# Pairing with exposed strands: a minibinder for a Leuconostoc glyoxalase

An exposed β-strand poses a double problem of recognition. Its backbone offers hydrogen bonds only to a well-aligned partner, while its side chains need neighbours of suitable size and polarity. The site on this glyoxalase from Leuconostoc presented such strands, flanked by loops and a stretch of helix, to a minibinder of 71 residues.

Target sequence: MRIKNTRVMLYVEDVKVIRDFFVTTLQAEVVAENPLPDDYLNINLKVSEQLELGLFPKAFIAKYSPEVLGPVPSLMFFTEDFDALYEKLGEGREKMNDTFNFADPEGNYYVMAKMPD

Starting binder sequence: EVRIRLDPNLWLVLRLDGDILVVAFEDNDGRPLEVYRIDIPPGQRYVPFVLPYLNDSGVEKQINAEVEIEH

Computed backbone of the complex, before any changes:
């Protein structure tokens, strides 16, 4: 028995906007776009070998599973494009130990880290 | 095992101990700050969890995840 995959759920306002953000910033791969009831959409993104992000509309979760609704979790991502992403996303924030904080288009915050040598 | 970095000094670590999914929140030295043990039902492909944790700043957060198990 082994762990094949781990999917961390992100409950966001607009799954398509957040999909495009992660595809652009992390070269995330769209691995599924699944219809949900009432014309909602789930989008799953592969961000590393063993990590997916499961994007769900907040409105869908508020309607069908409100007990699990909560803020986007803290996540830290590694990149080989650290300096370029810092200029694009860092907004003048201080770099600390080859990391910086950044926001998605909805104002959720994450940490970007430089890929270890 | 699977390691997901949540904050500069905080990791979510997933491993199997027989039929148990062990979910640990660890620091950068690998010291467990919180450990949860979740039974894996026989043949169950997906194991969901919703767990509280404290981030590096001491703020209460929640992680919602689904682990795919290959039997």
């Amino acid at each position: 028995m082994r762990i094949k995959n781990t999917r961390v759920m992100l409950y966001v306002e607009d799954v398509k906007v957040i999909r495009d953000f992660f595809v652009t910033t992390l070269q995330a791969e769209v691995v599924a776009e699944n219809p949900l009831p009432d014309d909602y959409l789930n989008i799953n993104l592969k961000v590393s070998e063993q990590l997916e992000l499961g994007l769900f509309p907040k409105a869908f979760i508020a309607k069908y599973s409100p007990e699990v609704l909560g803020p986007v979790p803290s996540l830290m991502f590694f990149t080989e494009d650290f300096d370029a992403l810092y200029e694009k996303l860092g907004e003048g924030r201080e770099k600390m130990n080859d990391t910086f904080n950044f926001a998605d288009p909805e104002g959720n915050y994450y940490v970007m880290a430089k890929m270890p040598d | 095992e699977v390691r997901i970095r949540l904050d500069p000094n905080l990791w979510l670590v997933l491993r199997l101990d027989g039929d148990i999914l062990v979910v640990a929140f660890e620091d950068n030295d690998g010291r467990p700050l919180e450990v949860y043990r979740i039974d894996i039902p026989p043949g169950q492909r997906y194991v969901p969890f919703v767990l509280p944790y404290l981030n590096d700043s001491g703020v209460e957060k929640q992680i919602n995840a689904e682990v795919e198990i290959e039997h």

All structures and binding effects described here were predicted by computation, and none is a laboratory result.

In the starting model, the binder's first strand paired with target L75 and M76, and its sixth strand ran along target R2 to M9. Each design was made from the running best, initially the starting binder. Substituted positions always refer to the binder.

## Design 1: R to H at position 5, D to A at position 7, A to R at position 65

These substitutions brought a large predicted loss, and no reliable complex emerged. Binder R5 had paired with target M76 and rested against M76 and F78, while binder D7 was peripheral. Binder A65 had faced target V8, where a long, charged arginine may have fitted poorly, although the three effects could not be separated.

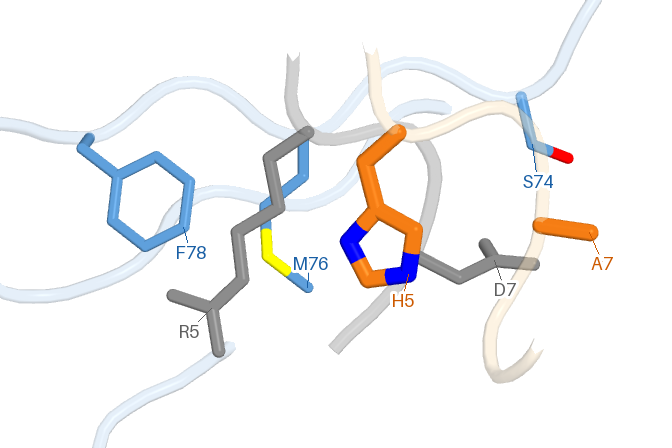
R to H at position 5 and D to A at position 7 (old side chains gray, new orange), with target S74, M76 and F78 (blue). Only one of the repeated predictions is pictured each time, with dashes for its possible hydrogen bonds; the text goes by what most predictions agree on, which may be fewer bonds.

## Design 2: V to K at position 67

The lysine variant ranked far lower than the running best. Binder V67, in the sixth strand, had nestled against target I3, and its replacement alone left the binding mode uncertain. The likely cost was placing a charge in a hydrophobic contact.

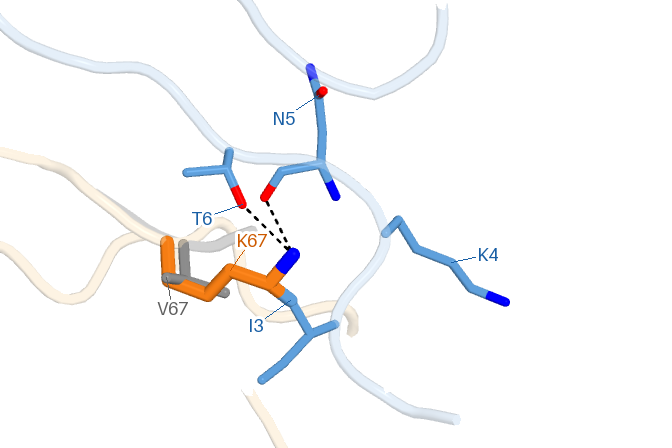
V to K at position 67, with target I3, K4, N5 and T6.

## Design 3: L to K at position 6

Lysine in the first strand came out behind in the prediction. Binder L6 had formed a backbone hydrogen bond with target L75, whereas K6 only grazed L75 and M76. Contacts near both binder termini also disappeared. Lysine has the same backbone groups as leucine, so the nonpolar side chain probably helped position the strand.

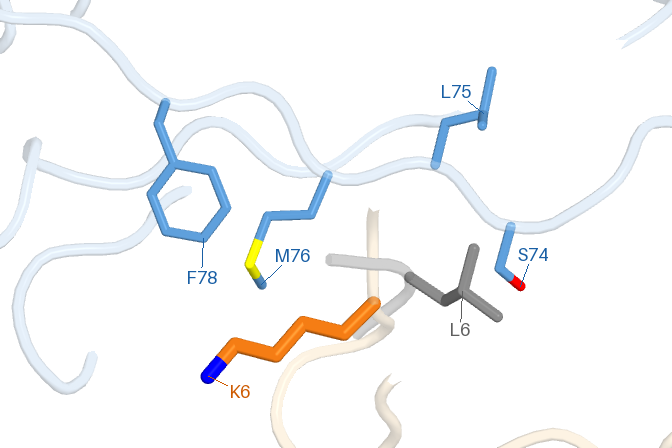
L to K at position 6, with target S74, L75, M76 and F78.

## Design 4: L to V at position 6

Valine ranked about level with leucine and was not adopted. Its backbone bonded to target S74 instead of L75, while binder R5, P8 and Y53 gave up some contact. A smaller nonpolar residue apparently sufficed to keep the strand paired.

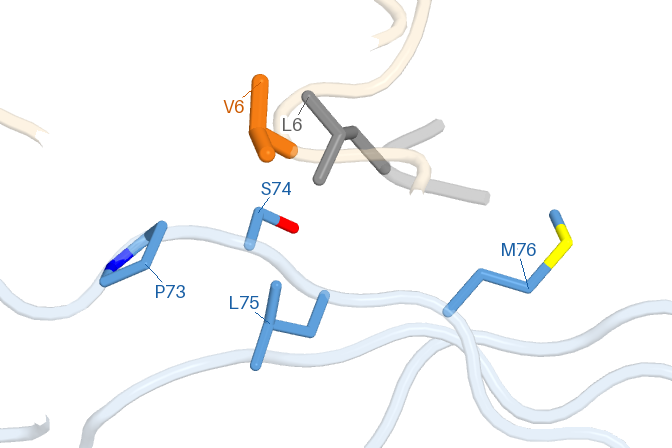
L to V at position 6, with target P73, S74, L75 and M76.

## Design 5: L to A at position 21, Q to S at position 62, E to G at position 66

This combination ranked lower. Binder A21 lost a faint contact with target I3, and binder S62 lacked glutamine's hydrogen bond to the target V68 backbone. Binder G66 remained paired with target R7 but formed no salt bridge. Glycine's flexibility may have loosened the sixth strand, though its effect was not isolated.

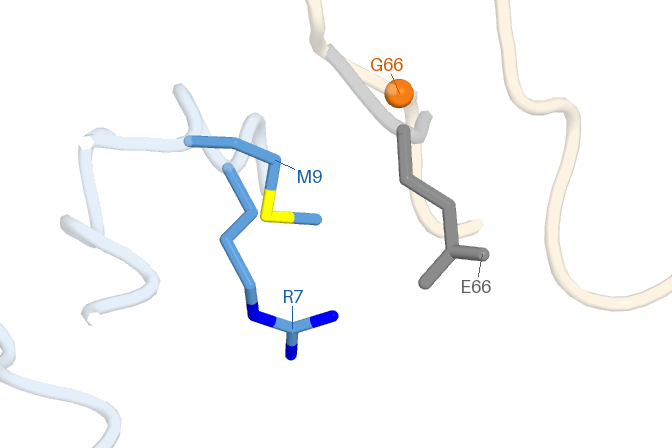
E to G at position 66, with target R7 and M9.

## Design 6: I to A at position 40

Shortening this loop residue left the prediction essentially unchanged, and isoleucine stayed. Binder I40 had leaned on target M1, while A40 made no lasting contact, suggesting that this interaction contributed little.

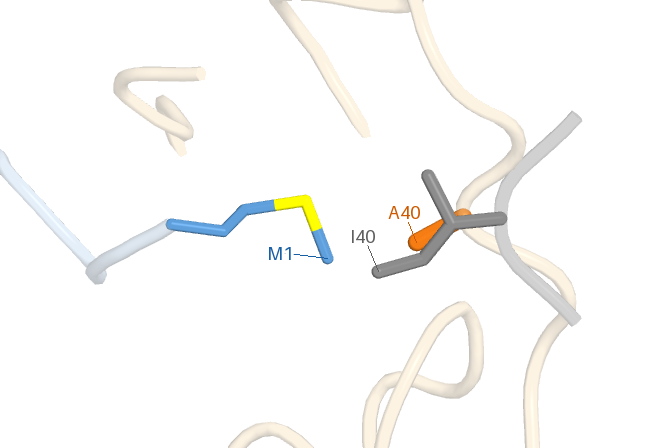
I to A at position 40, with target M1.

## Design 7: N to H at position 55, I to E at position 69, H to N at position 71

The design fell far behind in the prediction and could not be placed reliably on the target. Binder I69 and H71 had both lain against target M1, while binder N55 only brushed target S74. A carboxylate beside methionine's nonpolar side chain was a plausible, unproven cause.

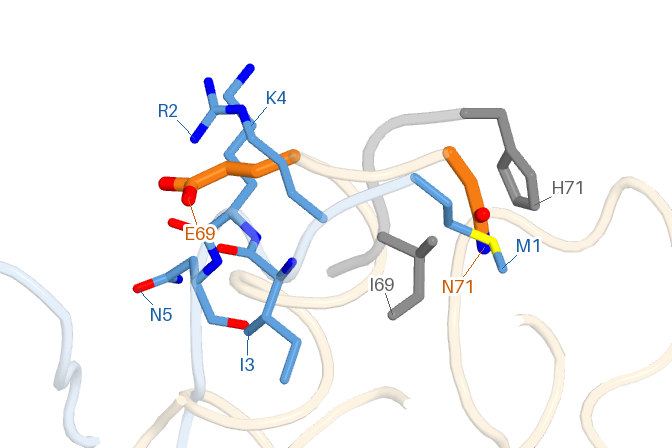
I to E at position 69 and H to N at position 71, laid onto the earlier pose, with target M1 to N5.

## Design 8: I to R at position 4, L to V at position 16, Y to N at position 53

A large predicted loss followed, with no dependable structure for the complex. Binder I4 had contacted target T6 and L51, binder L16 had covered target M1 to I3, and binder Y53 had bonded to the target S74 backbone. Adding charge while trimming hydrophobic bulk may have disrupted this packing surface.

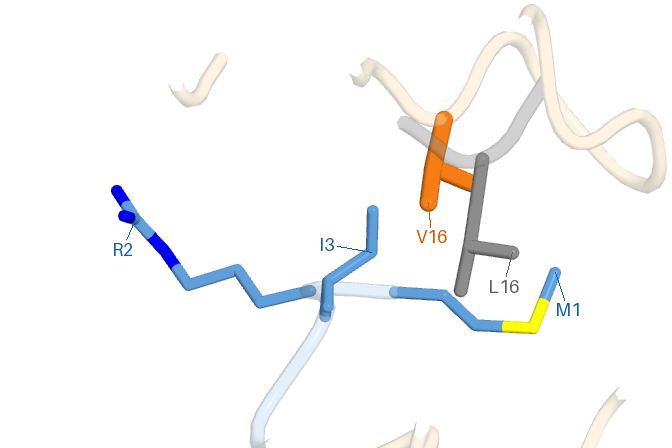
L to V at position 16, with target M1, R2 and I3.

## Design 9: D to N at position 7, Q to A at position 62, E to D at position 68

The ranking scarcely moved, and the running best stood. Binder residue 7 remained peripheral, and A62 lost the hydrogen bond to target V68. Binder D68 kept its backbone pairing and packing with target K4 and N5 but lacked the salt bridge to K4. Both lost interactions seemed dispensable in this combination.

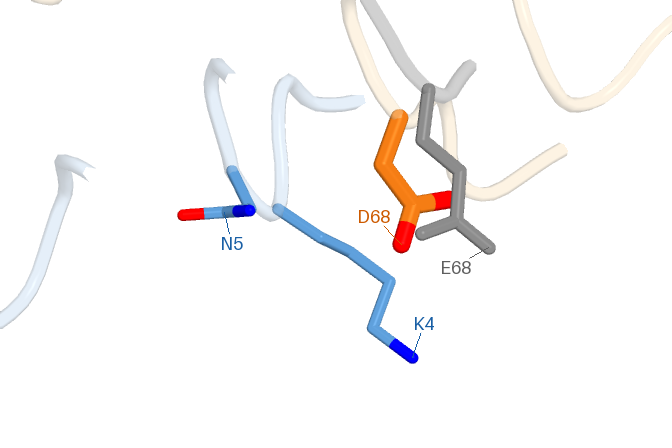
E to D at position 68, with target K4 and N5.

## Design 10: Y to L at position 53

Leucine gave a predicted gain, and this design became the running best. In a binder loop, Y53 had hydrogen-bonded to the target S74 backbone; L53 instead settled against target P73 and S74. An aliphatic side chain plausibly suited the nonpolar proline ring. Elsewhere, binder P8 gained contact with target V111, and binder N64 lost its packing against target Y11.

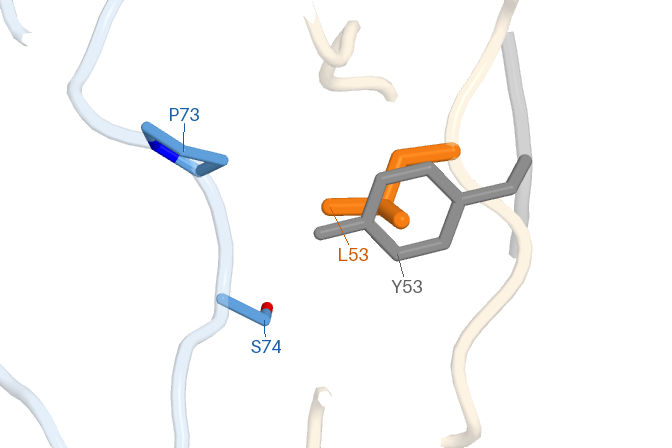
Y to L at position 53, with target P73 and S74.

## Design 11: R to Y at position 5, I to M at position 63, N to S at position 64

Together these ranked far lower than the new running best. Binder M63 still met target V8, and binder S64 retained the hydrogen bonds to target M9 and Y11. However, binder Y5 lacked arginine's contact with target F78, binder L6 lost its pairing with target L75, and binder P8 left target V111. Weakening around the first strand may have outweighed new contacts with target E67 and V68.

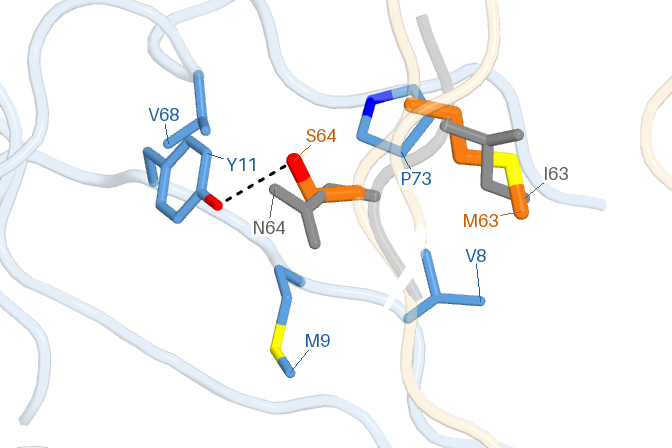
N to S at position 64 and I to M at position 63, with target V8, M9 and Y11.

## Design 12: P to H at position 8, N to D at position 55, E to L at position 66

This design came out ahead in the prediction, and all three substitutions joined L53 in the running best. Binder H8 lay against target M76 and T99, where proline had met M76 and V111. Binder D55 gained a hydrogen bond to target S74, as did binder K61, and binder L6 now packed against that serine. Binder L66 gave up the salt bridge with target R7 but preserved the backbone pairing. Closer engagement of the serine could explain the gain, but no single substitution could be credited.

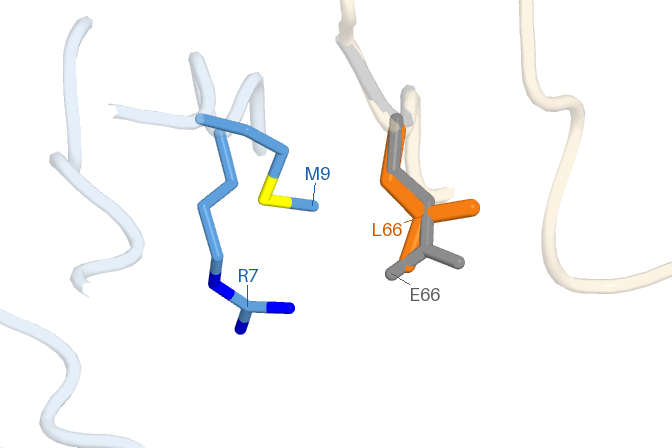
E to L at position 66, with target R7 and M9.

## Design 13: Q to F at position 62, V to L at position 67, I to W at position 69

Enlarging these sixth-strand residues produced a large predicted loss. Binder Q62 had bonded to target V68, while binder V67 and I69 had fitted against target I3 and M1, respectively. The added bulk may have prevented close strand pairing, but the modelled complex was too uncertain to show this.

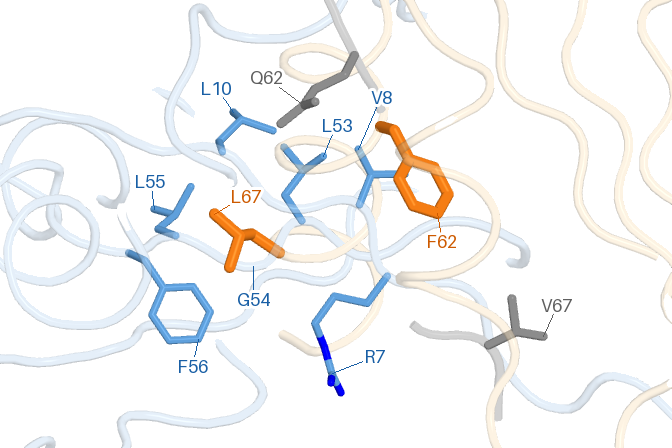
Q to F at position 62 and V to L at position 67, laid onto the earlier pose, with target residues including R7, V8 and L10.

## Design 14: R to Y at position 15

Tyrosine in the second strand brought neither predicted gain nor loss and was not kept. Both side chains merely skirted target I3, which may explain the tolerance. Binder L21 gained contact with that isoleucine, while binder L6 and K61 lost theirs with target S74.

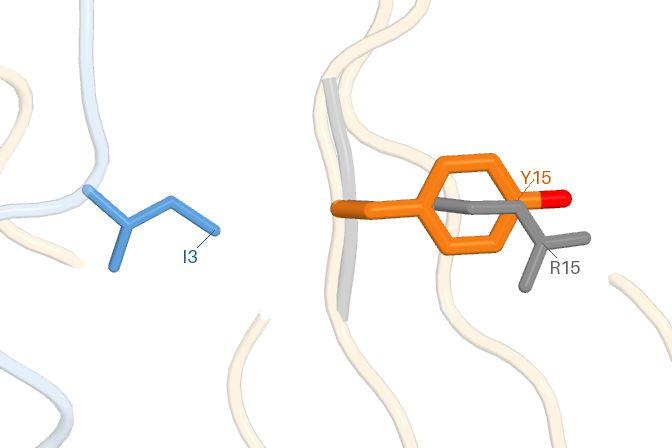
R to Y at position 15, with target I3.

## Design 15: L to Y at position 53

With tyrosine restored, the design ranked lower. Binder Y53 hydrogen-bonded to target S74 but lacked leucine's packing against P73 and S74. Binder L6 also exchanged packing for a hydrogen bond to the serine, and binder K61 lost its bond there. The reversal supported a preference for aliphatic packing at position 53.

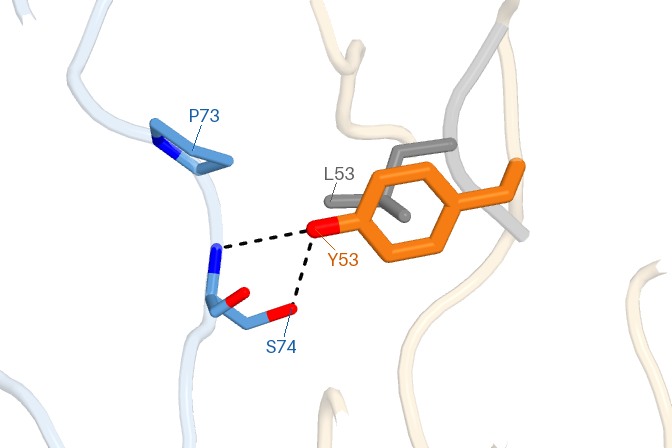
L to Y at position 53, with target P73 and S74.

## Design 16: P to F at position 48

Phenylalanine came out about even and was not carried forward. In the binder's fifth strand, F48 reached target V68, whereas proline had made no stable contact. Further packing appeared against target V68, P73 and Y11, so the contacts did not explain the unchanged ranking.

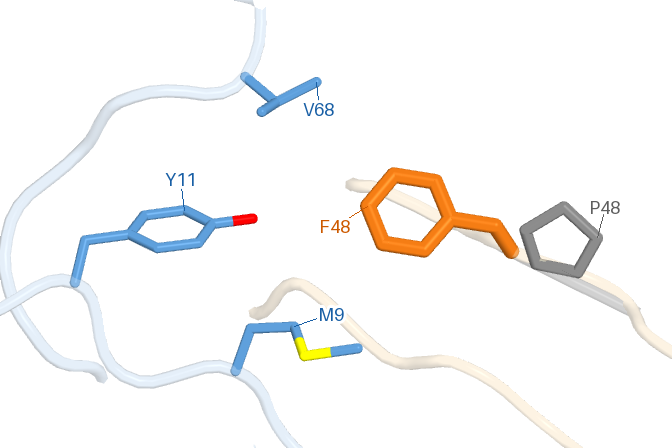
P to F at position 48, with target M9, Y11 and V68.

## Design 17: Q to M at position 62

Methionine led to a predicted loss. Lacking glutamine's amide, binder M62 lost the hydrogen bond to target V68 and only skimmed target P73. Binder L53 also lost contact with that proline, and binder L6 and K61 with target S74. Because alanine had been tolerated in design 9, this wider loosening may have mattered more than the missing bond.

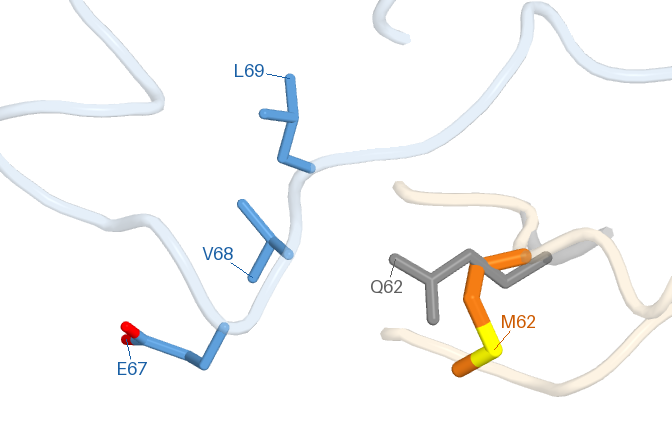
Q to M at position 62, with target E67, V68 and L69.

## Design 18: L to F at position 16, V to L at position 67, E to S at position 68

The variant came out far behind in the prediction, without a credible bound arrangement. Binder L16 and V67 had converged on target I3, and binder E68 had paired with target K4 and N5, forming a salt bridge to the lysine. Crowding around the target isoleucine was one possible cause, and reduced side-chain contact at position 68 another.

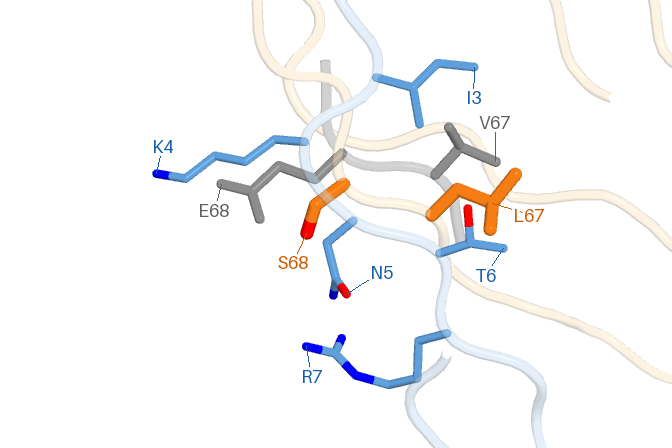
E to S at position 68 and V to L at position 67, laid onto the earlier pose, with target I3 to R7.

## Design 19: E to W at position 1, I to V at position 4, K to R at position 61

These substitutions ranked far lower, and the binder's placement became uncertain. Binder E1 had made a backbone hydrogen bond to target Q50, binder I4 had packed against target T6 and L51, and binder K61 had bonded to target S74. Valine may have underfilled the space at position 4, but the contacts did not single out a cause.

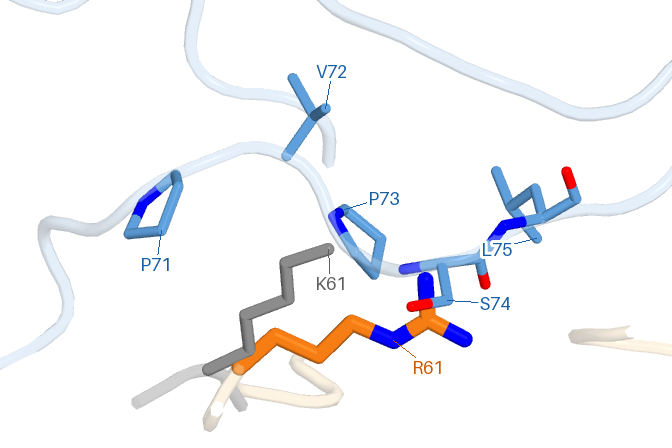
K to R at position 61, laid onto the earlier pose, with target P71 to L75.

## The resulting binder

Design 12 was the best overall, ranking above the start with a confidently predicted interface. It carried P to H at position 8, Y to L at position 53, N to D at position 55 and E to L at position 66.

Final binder sequence: EVRIRLDHNLWLVLRLDGDILVVAFEDNDGRPLEVYRIDIPPGQRYVPFVLPLLDDSGVEKQINALVEIEH

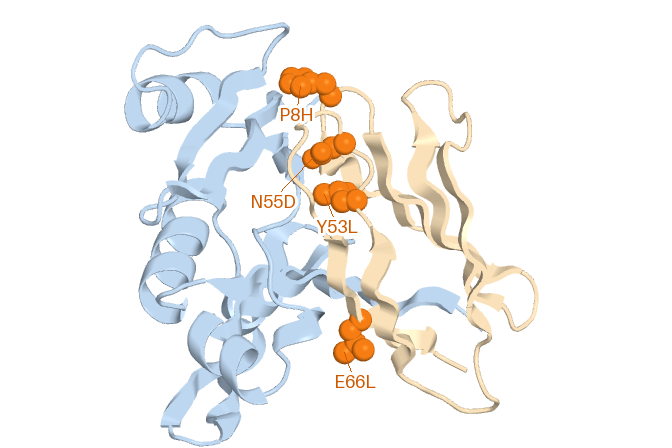
The whole final complex, with the target pale blue, the binder pale orange and side chains that differ from the start as orange spheres.

## What this target asked of a binder

The predictions favored backbone pairing along two binder strands: positions 5 and 6 with target M76 and L75, and positions 64, 66, 68 and 70 with the target's N-terminal strand. Nonpolar binder residues I4, L6, L16, I63, A65, V67 and I69 supported this arrangement. Lysine was disfavored at position 6 and strongly so at 67. Other changes of charge or size in this group appeared in combinations that fared poorly, although valine was tolerated at position 6.

Around the target's P73 and S74 loop, the predictions favored leucine over tyrosine at binder position 53, and glutamine over methionine at nearby position 62. Polar binder residues D55 and K61 engaged the serine, though H8, D55 and L66 were favored only as a set. The salt bridges from positions 66 and 68 appeared replaceable, and extra packing at position 48 brought no predicted gain. Above all, the predictions favored keeping the strands paired and avoiding charge or excess bulk on their hydrophobic face.